# Mutating a minibinder against an archaeal Lrp/AsnC regulator

The target is an Lrp/AsnC family transcriptional regulator from Haloterrigena gelatinilytica, possibly just one domain of it. The site is a largely helical, acidic surface with exposed aromatic side chains and flanking loops.

Target sequence: MAMVSESELQMMLGDDLGSDVYHVQCVTDWLSIRILDVLARLGEGSIGDISEAVRMDFWETADRLSQLEDEGIIEVRGEDGQRQWSLAWDALHIHLGASEDGLQIVTTAEQRGEGDD

Starting binder, 93 residues: SSRVFDEIMEELEKLKKVDDEDLQDGADSVDAQLRENADDPESLLSVAVYLFGSMRRYLKRYGASMDPEARRILSRIADLLFEMVAELAAELA

Here is the predicted structure of the unmutated complex.
Amino acid sequence: MAMVSESELQMMLGDDLGSDVYHVQCVTDWLSIRILDVLARLGEGSIGDISEAVRMDFWETADRLSQLEDEGIIEVRGEDGQRQWSLAWDALHIHLGASEDGLQIVTTAEQRGEGDD
Amino acid sequence: SSRVFDEIMEELEKLKKVDDEDLQDGADSVDAQLRENADDPESLLSVAVYLFGSMRRYLKRYGASMDPEARRILSRIADLLFEMVAELAAELA
């Protein structure tokens, strides 16, 4: 099966599905899964911490973290040289449904309650 | 090694002294990858392209909040990497 670019996929699925499909791609990609696994185990980590744990180059790790952060899958706190990344959720749910209107893809995230101190 | 390569190494030494652990780690990564591939022009070109792109994205994302001196050093390294790509691409064409 030929690889389909993100752009081509968005055209094929329309605007309603493109974002959710991209989120699925982000969390199912092999390298992204390794980062998410490491963050779940560490709680939080710098680019250096994550890079070492996943055995990825620093710059590739930084790129991947940026992509995951842009999609809201991970979050960052801190500033210059002190940045720490962590998962933005406790659980991520992906729901696939079929209907006469086509494929329905919904991603939802669960968080710990507010006031969790 | 070429003039561009040597200039990159000089700038990397400056970057390693910046008070920013991420940039220190990033500098070590650039240093190691360039030295590992220094004797293979095709490998060096591939690595230089990759590092240039990644570094430009990093600057776009974090550059505005960076210490100005660190930003200047990193920007110069990116410019030198682009020059290295151009030189290697011309040699291999």
């Amino acid at each position: 099966m030929a690889m389909v670019s993100e752009s081509e996929l968005q055209m094929m699925l329309g605007d309603d599905l493109g974002s959710d499909v991209y989120h699925v791609q982000c969390v199912t990609d092999w390298l992204s899964i390794r980062i998410l696994d490491v963050l779940a185990r560490l709680g939080e980590g710098s680019i250096g911490d994550i890079s070492e744990a996943v055995r990825m180059d620093f710059w590739e790790t930084a790129d991947r973290l940026s992509q995951l952060e842009d999609e809201g899958i991970i979050e960052v706190r801190g500033e210059d040289g002190q940045r720490q990344w962590s998962l933005a959720w406790d659980a991520l749910h992906i729901h696939l449904g079929a209907s006469e209107d086509g494929l329905q893809i919904v991603t939802t995230a669960e968080q710990r309650g507010e006031g969790d101190d | 090694s070429s003039r561009v390569f040597d200039e990159i190494m000089e700038e990397l030494e400056k970057l390693k002294k910046v008070d920013d652990e991420d940039l220190q780690d990033g500098a070590d990564s650039v240093d190691a990858q360039l030295r590992e591939n220094a004797d293979d022009p095709e490998s060096l070109l591939s690595v230089a392209v990759y590092l240039f792109g990644s570094m430009r994205r990093y600057l776009k994302r974090y550059g505005a909040s960076m210490d100005p001196e660190a930003r200047r050093i990193l920007s110069r390294i990116a410019d030198l990497l682009f020059e290295m790509v151009a030189e290697l691409a011309a040699e291999l064409a």

The binder's second and third helices gather around the target's Phe58 and Trp59, with polar contacts running from target Asp57 to Arg83. All structures and binding effects here are computed estimates that only experiments could confirm.

## Around the target's Trp59 and Asp57

Predicted binding after Y58D is much weaker. Binder Tyr58 rests against target Trp59 and Ala62, while the Asp mutant has no reliable bound pose. Replacing a broad ring with a short carboxylate probably removes nonpolar packing and brings negative charge to an already acidic surface.

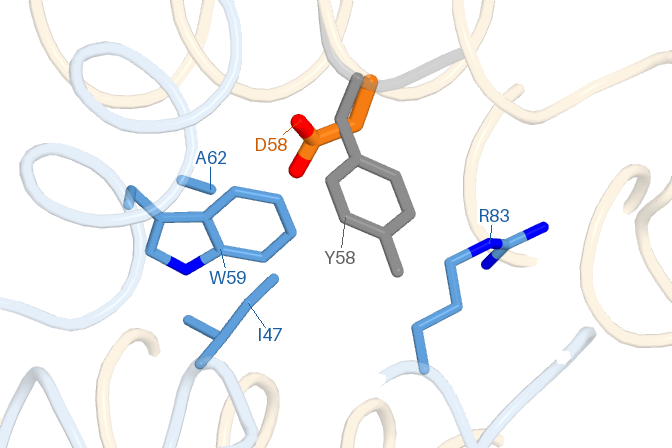
Y58D, laid onto the earlier pose, near target Trp59 and Ala62, with the old side chain gray, the new one orange and target residues blue. Throughout, dashed lines are the polar contacts of just the one model drawn; the text counts only contacts that most of the models share.

The S29G, V30L, L74I mutant may well bind less tightly than the best design so far, by prediction. Gly29 gives up the serine's hydrogen bond to target Asp57, Leu30 only grazes Trp59 where valine sat against it, and Ile74 loses a marginal contact with that ring. The effects cannot be separated, but note that a larger hydrophobic residue need not pack better.

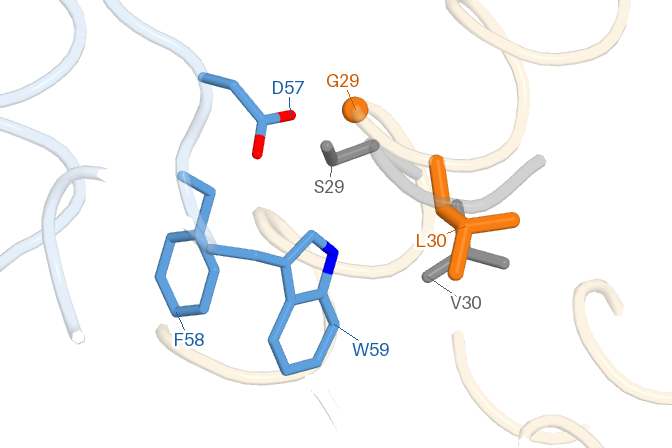
S29G and V30L beside target Asp57, Phe58 and Trp59.

The Y50F change seems to do little to modelled binding. Binder Tyr50 lies against target Asp57 and Glu60, hydrogen bonding to the former and to the latter's backbone. Phenylalanine lacks the hydroxyl and instead leans on Trp59 and Glu60, so ring packing may compensate for the missing bonds.

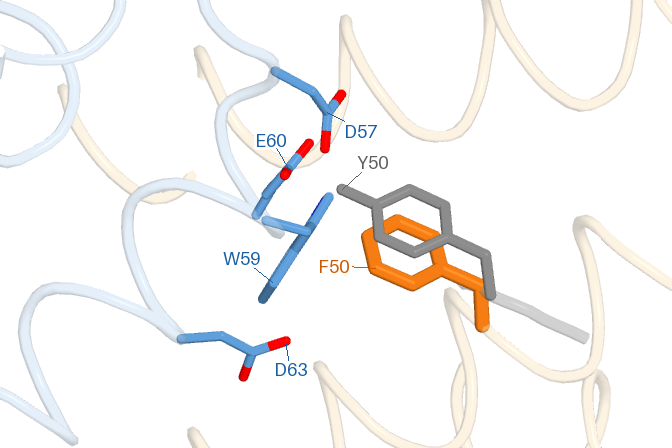
Y50F among target Asp57, Trp59, Glu60 and Asp63.

Computed binding after R57K is about the same. Arginine and lysine both form a salt bridge with target Asp63, which suggests that either positive group serves here.

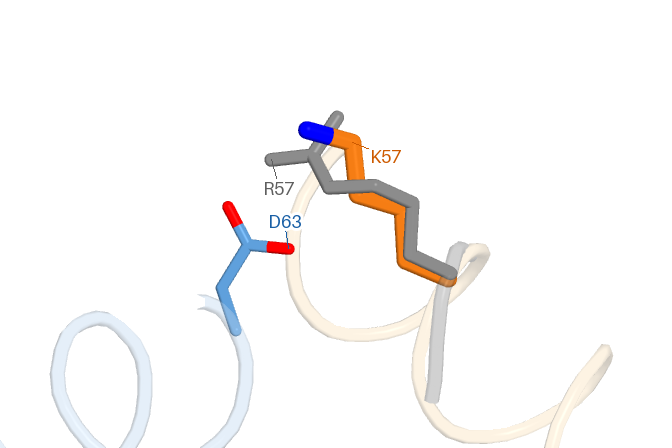
R57K opposite target Asp63.

The S29A, Y50R, L51S mutant is predicted to bind about as tightly as the best design so far. Ala29 cannot hydrogen bond to target Asp57, Arg50 makes none of the tyrosine's contacts, and Ser51 leaves Trp59. Binder Leu74 takes up packing on Trp59 as Val30 lets go, but the contacts don't really explain why so much loss is tolerated.

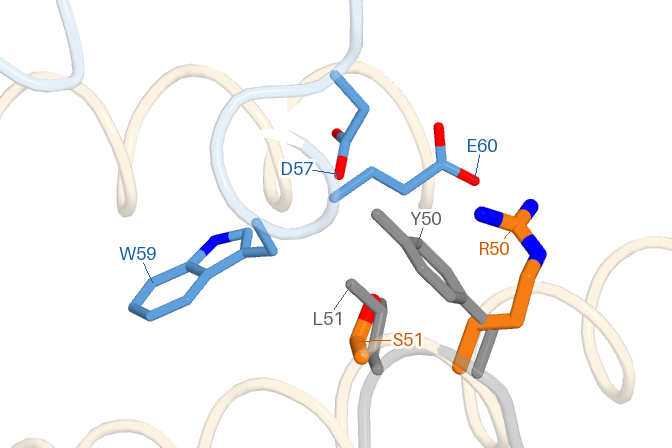
Y50R and L51S near target Asp57, Trp59 and Glu60.

Combining L51Q, Y58G and Y62R seems to hurt badly in the model. The original binder residues cover target Trp59, Ala62 and Arg83, and the mutant cannot be placed with confidence. Given Y58D, losing the Tyr58 ring is a reasonable suspect, though glycine can also destabilize a helix and the other mutations may contribute.

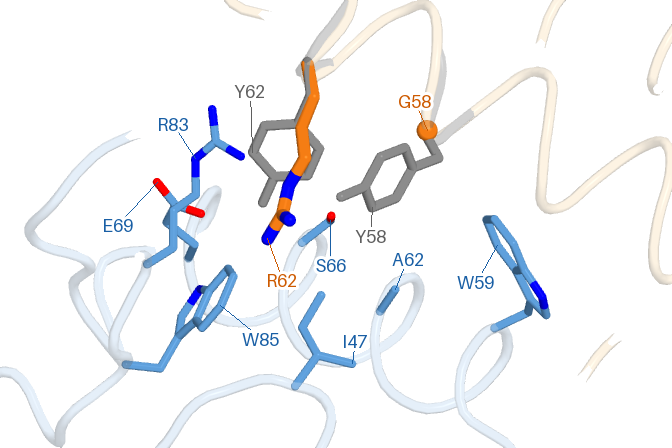
Y58G and Y62R, laid onto the earlier pose, near target Trp59, Ala62, Arg83 and Trp85.

## The edges of the site

Predicted binding after S65N is essentially unchanged. Binder Ser65 hydrogen bonds to target Asp80 and Arg83, whereas asparagine just brushes Asp80. These peripheral bonds may be worth little because water can satisfy the same groups.

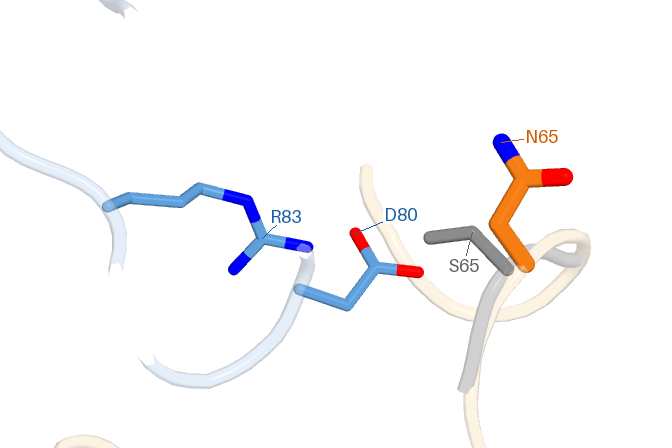
S65N beside target Asp80 and Arg83.

Taken alone, the D22Y mutant is expected to bind less tightly than the best design so far. Binder Asp22 sits against target Phe58; tyrosine instead reaches Ser46, Ile47 and Gly48, hydrogen bonding to Ser46. Meanwhile, binder Asp25 and Ser54 lose their packing on Phe58 and Trp59, respectively, and binder Asp20 comes close to the like-charged target Asp80. The bulky ring may shift the interface at a cost its new contacts don't repay.

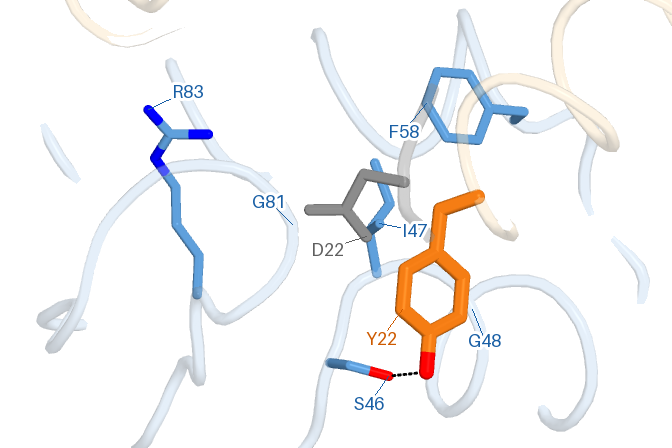
D22Y near target Ser46, Ile47, Gly48 and Phe58.

The R61S change seems to leave computed binding where it was. Serine keeps the arginine's hydrogen bond to target Ser66 but loses the salt bridges to Glu69 and Asp70. New contacts may offset this: binder Tyr62 engages target Glu69 and Trp85, and binder Asp22 bonds to the Gly48 backbone.

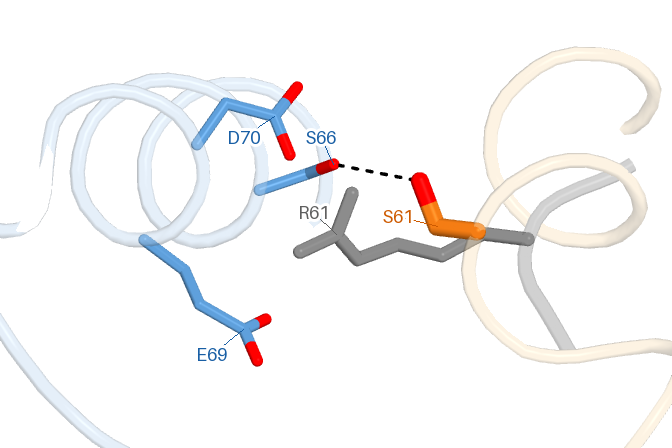
R61S facing target Ser66, Glu69 and Asp70.

## The target's aromatic pair and its neighbors

Modelled binding after G26N is far weaker. Binder Gly26 comes close enough to hydrogen bond to target Trp59 through its backbone, and with asparagine no dependable pose emerges. There is probably too little room for the amide side chain.

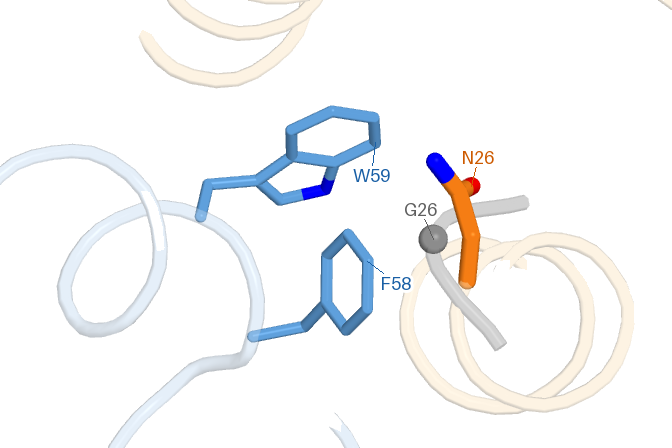
G26N next to target Phe58 and Trp59.

Taken alone, the G26S mutant is predicted to bind more tightly than the best design so far. Serine trades the backbone hydrogen bond for packing against target Phe58 and Trp59, and binder Tyr58 also reaches Phe58. A very small side chain apparently fits where asparagine does not. G26S is carried forward.

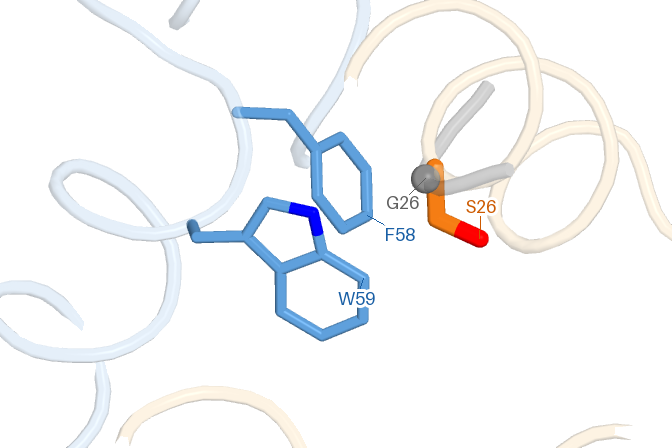
G26S next to target Phe58 and Trp59.

The Y50K change seems to hurt predicted binding. Lysine makes no lasting contact, forfeiting the tyrosine's bonds to target Asp57 and the Glu60 backbone. Nearby acids evidently don't guarantee a salt bridge. Since phenylalanine is tolerated, the missing ring may matter, although Arg50 also loses these contacts without a net penalty in its different background.

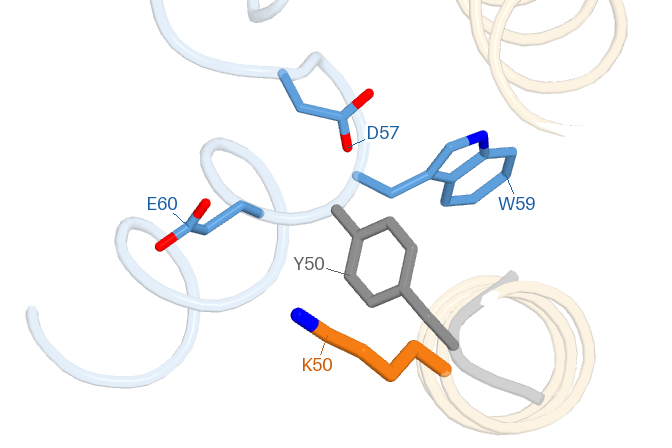
Y50K near target Asp57, Trp59 and Glu60.

## The acidic helix and the flanking loops

Computed binding after D25E, R57A and R61A together is much weaker. Glu25 leaves target Phe58, and the alanines give up the salt bridges to Asp63, Glu69 and Asp70. Binder Ser29 and Gln33 also lose their bonds to target Asp57. Since R61S alone is tolerated, the damage may come from removing both positive charges, or from the other mutations individually.

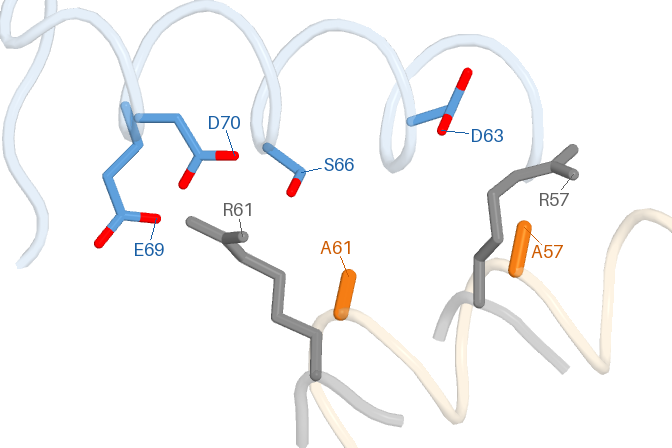
R57A and R61A opposite target Asp63, Ser66, Glu69 and Asp70.

Taken alone, the R61K mutant may well bind more tightly than the best design so far, according to the prediction. Lysine drops the hydrogen bond to target Ser66 but still lies against it and bridges to Glu69 and Asp70, while binder Tyr58 regains packing on Ala62. The slimmer side chain may let the helix settle better, though the contacts differ little. R61K joins G26S.

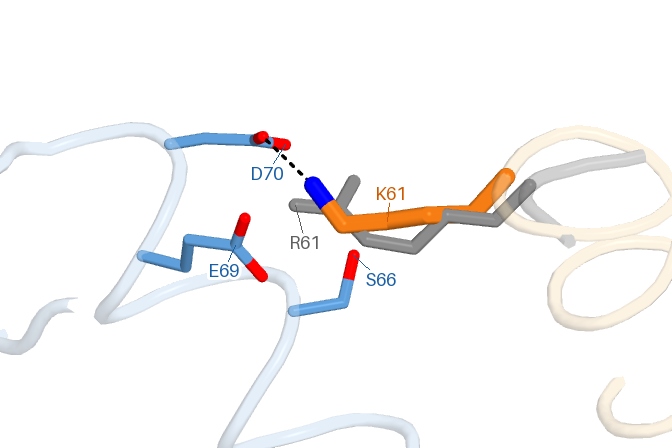
R61K facing target Ser66, Glu69 and Asp70.

Combining E21K, S26G and D67E seems to help modelled binding. Lys21 hydrogen bonds to target Ser46, where glutamate only skimmed Gly81. Gly26 exchanges the serine's packing for the original backbone bond to Trp59. Glu67 turns a faint contact with target Asp80 into a backbone hydrogen bond, despite their like charges. Swapping an acid for a base plausibly suits this target, but no mutation can be credited individually. All three are kept, undoing G26S.

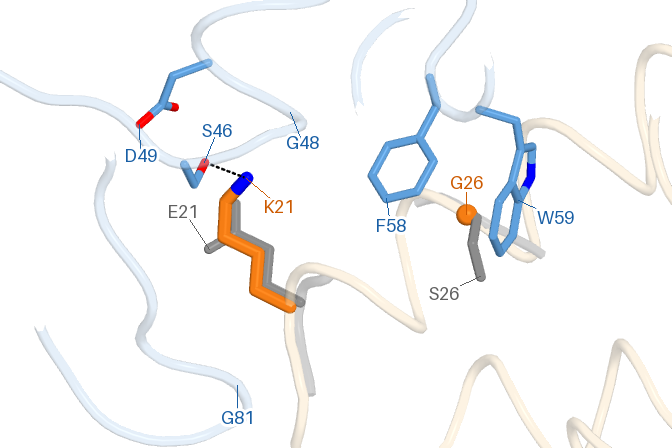
E21K and S26G near target Ser46, Phe58, Trp59 and Gly81.

Predicted binding after R57K, now in this updated background, is again about the same. The salt bridge to target Asp63 survives, although binder Ser54 loses its hydrogen bond to that residue. Arg57 stays.

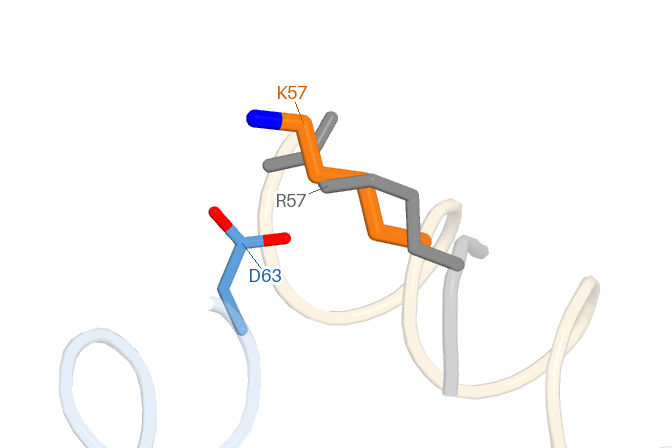
R57K beside target Asp63.

The D20A, D25N, Y62L mutant is expected to bind less tightly than the best design so far. Ala20 removes a charge near target Asp80 but also the packing and hydrogen bond at Gly81. Asn25 still rests on Phe58, while Leu62 hardly reaches Arg83, which the tyrosine lay against. The losses at binder positions 20 and 62 are plausible causes, though neither is isolated.

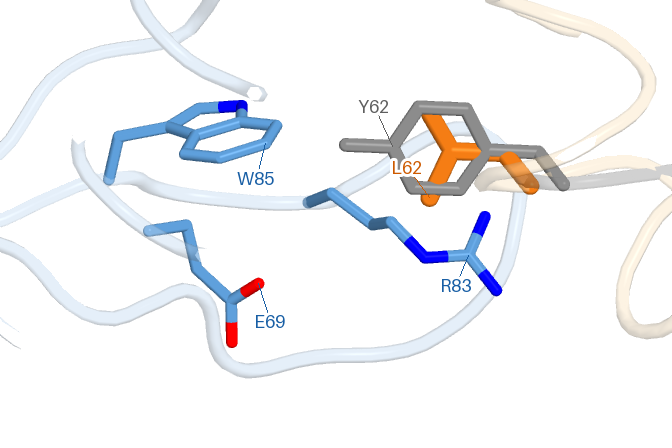
Y62L near target Glu69, Arg83 and Trp85.

## What this target wants

The best design overall carries E21K, R61K and D67E. It has a confidently modelled interface and is predicted to bind much better than the start.

Final sequence: SSRVFDEIMEELEKLKKVDDKDLQDGADSVDAQLRENADDPESLLSVAVYLFGSMRRYLKKYGASMEPEARRILSRIADLLFEMVAELAAELA

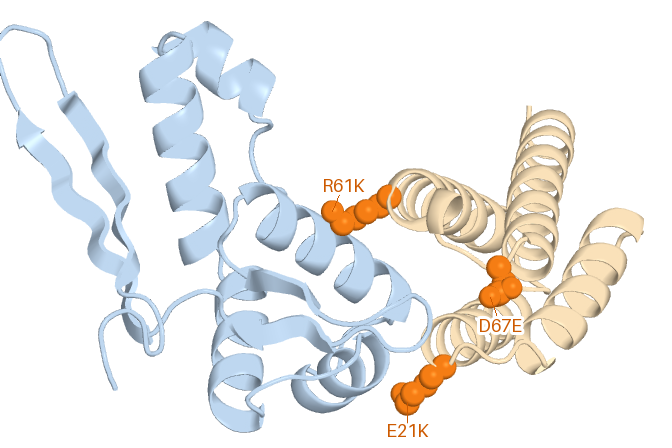
The final complex, with the target pale blue, the binder pale orange and side chains that differ from the start as orange spheres.

The predictions favor a close fit around target Trp59, provided by binder Val30, Leu51, Ser54, Met55 and Tyr58. The clearest preferences are for keeping the ring at binder position 58 and a tiny residue, glycine or serine, at 26. Position 50 accepts tyrosine or phenylalanine, and binder Ser29 and Gln33 supply hydrogen bonds to target Asp57.

Along the acidic helix, they favor arginine or lysine at binder position 57, opposite target Asp63, and lysine at 61, opposite Glu69 and Asp70. At the edges, binder Lys21 and Glu67 are supported only as part of a combination, Asp20 and Tyr62 look worth keeping, and position 65 takes serine or asparagine.

The changes to avoid, by these predictions, are aspartate at binder position 58, asparagine at 26, tyrosine at 22 and lysine at 50. Stripping the positive charge from both 57 and 61 also looks risky.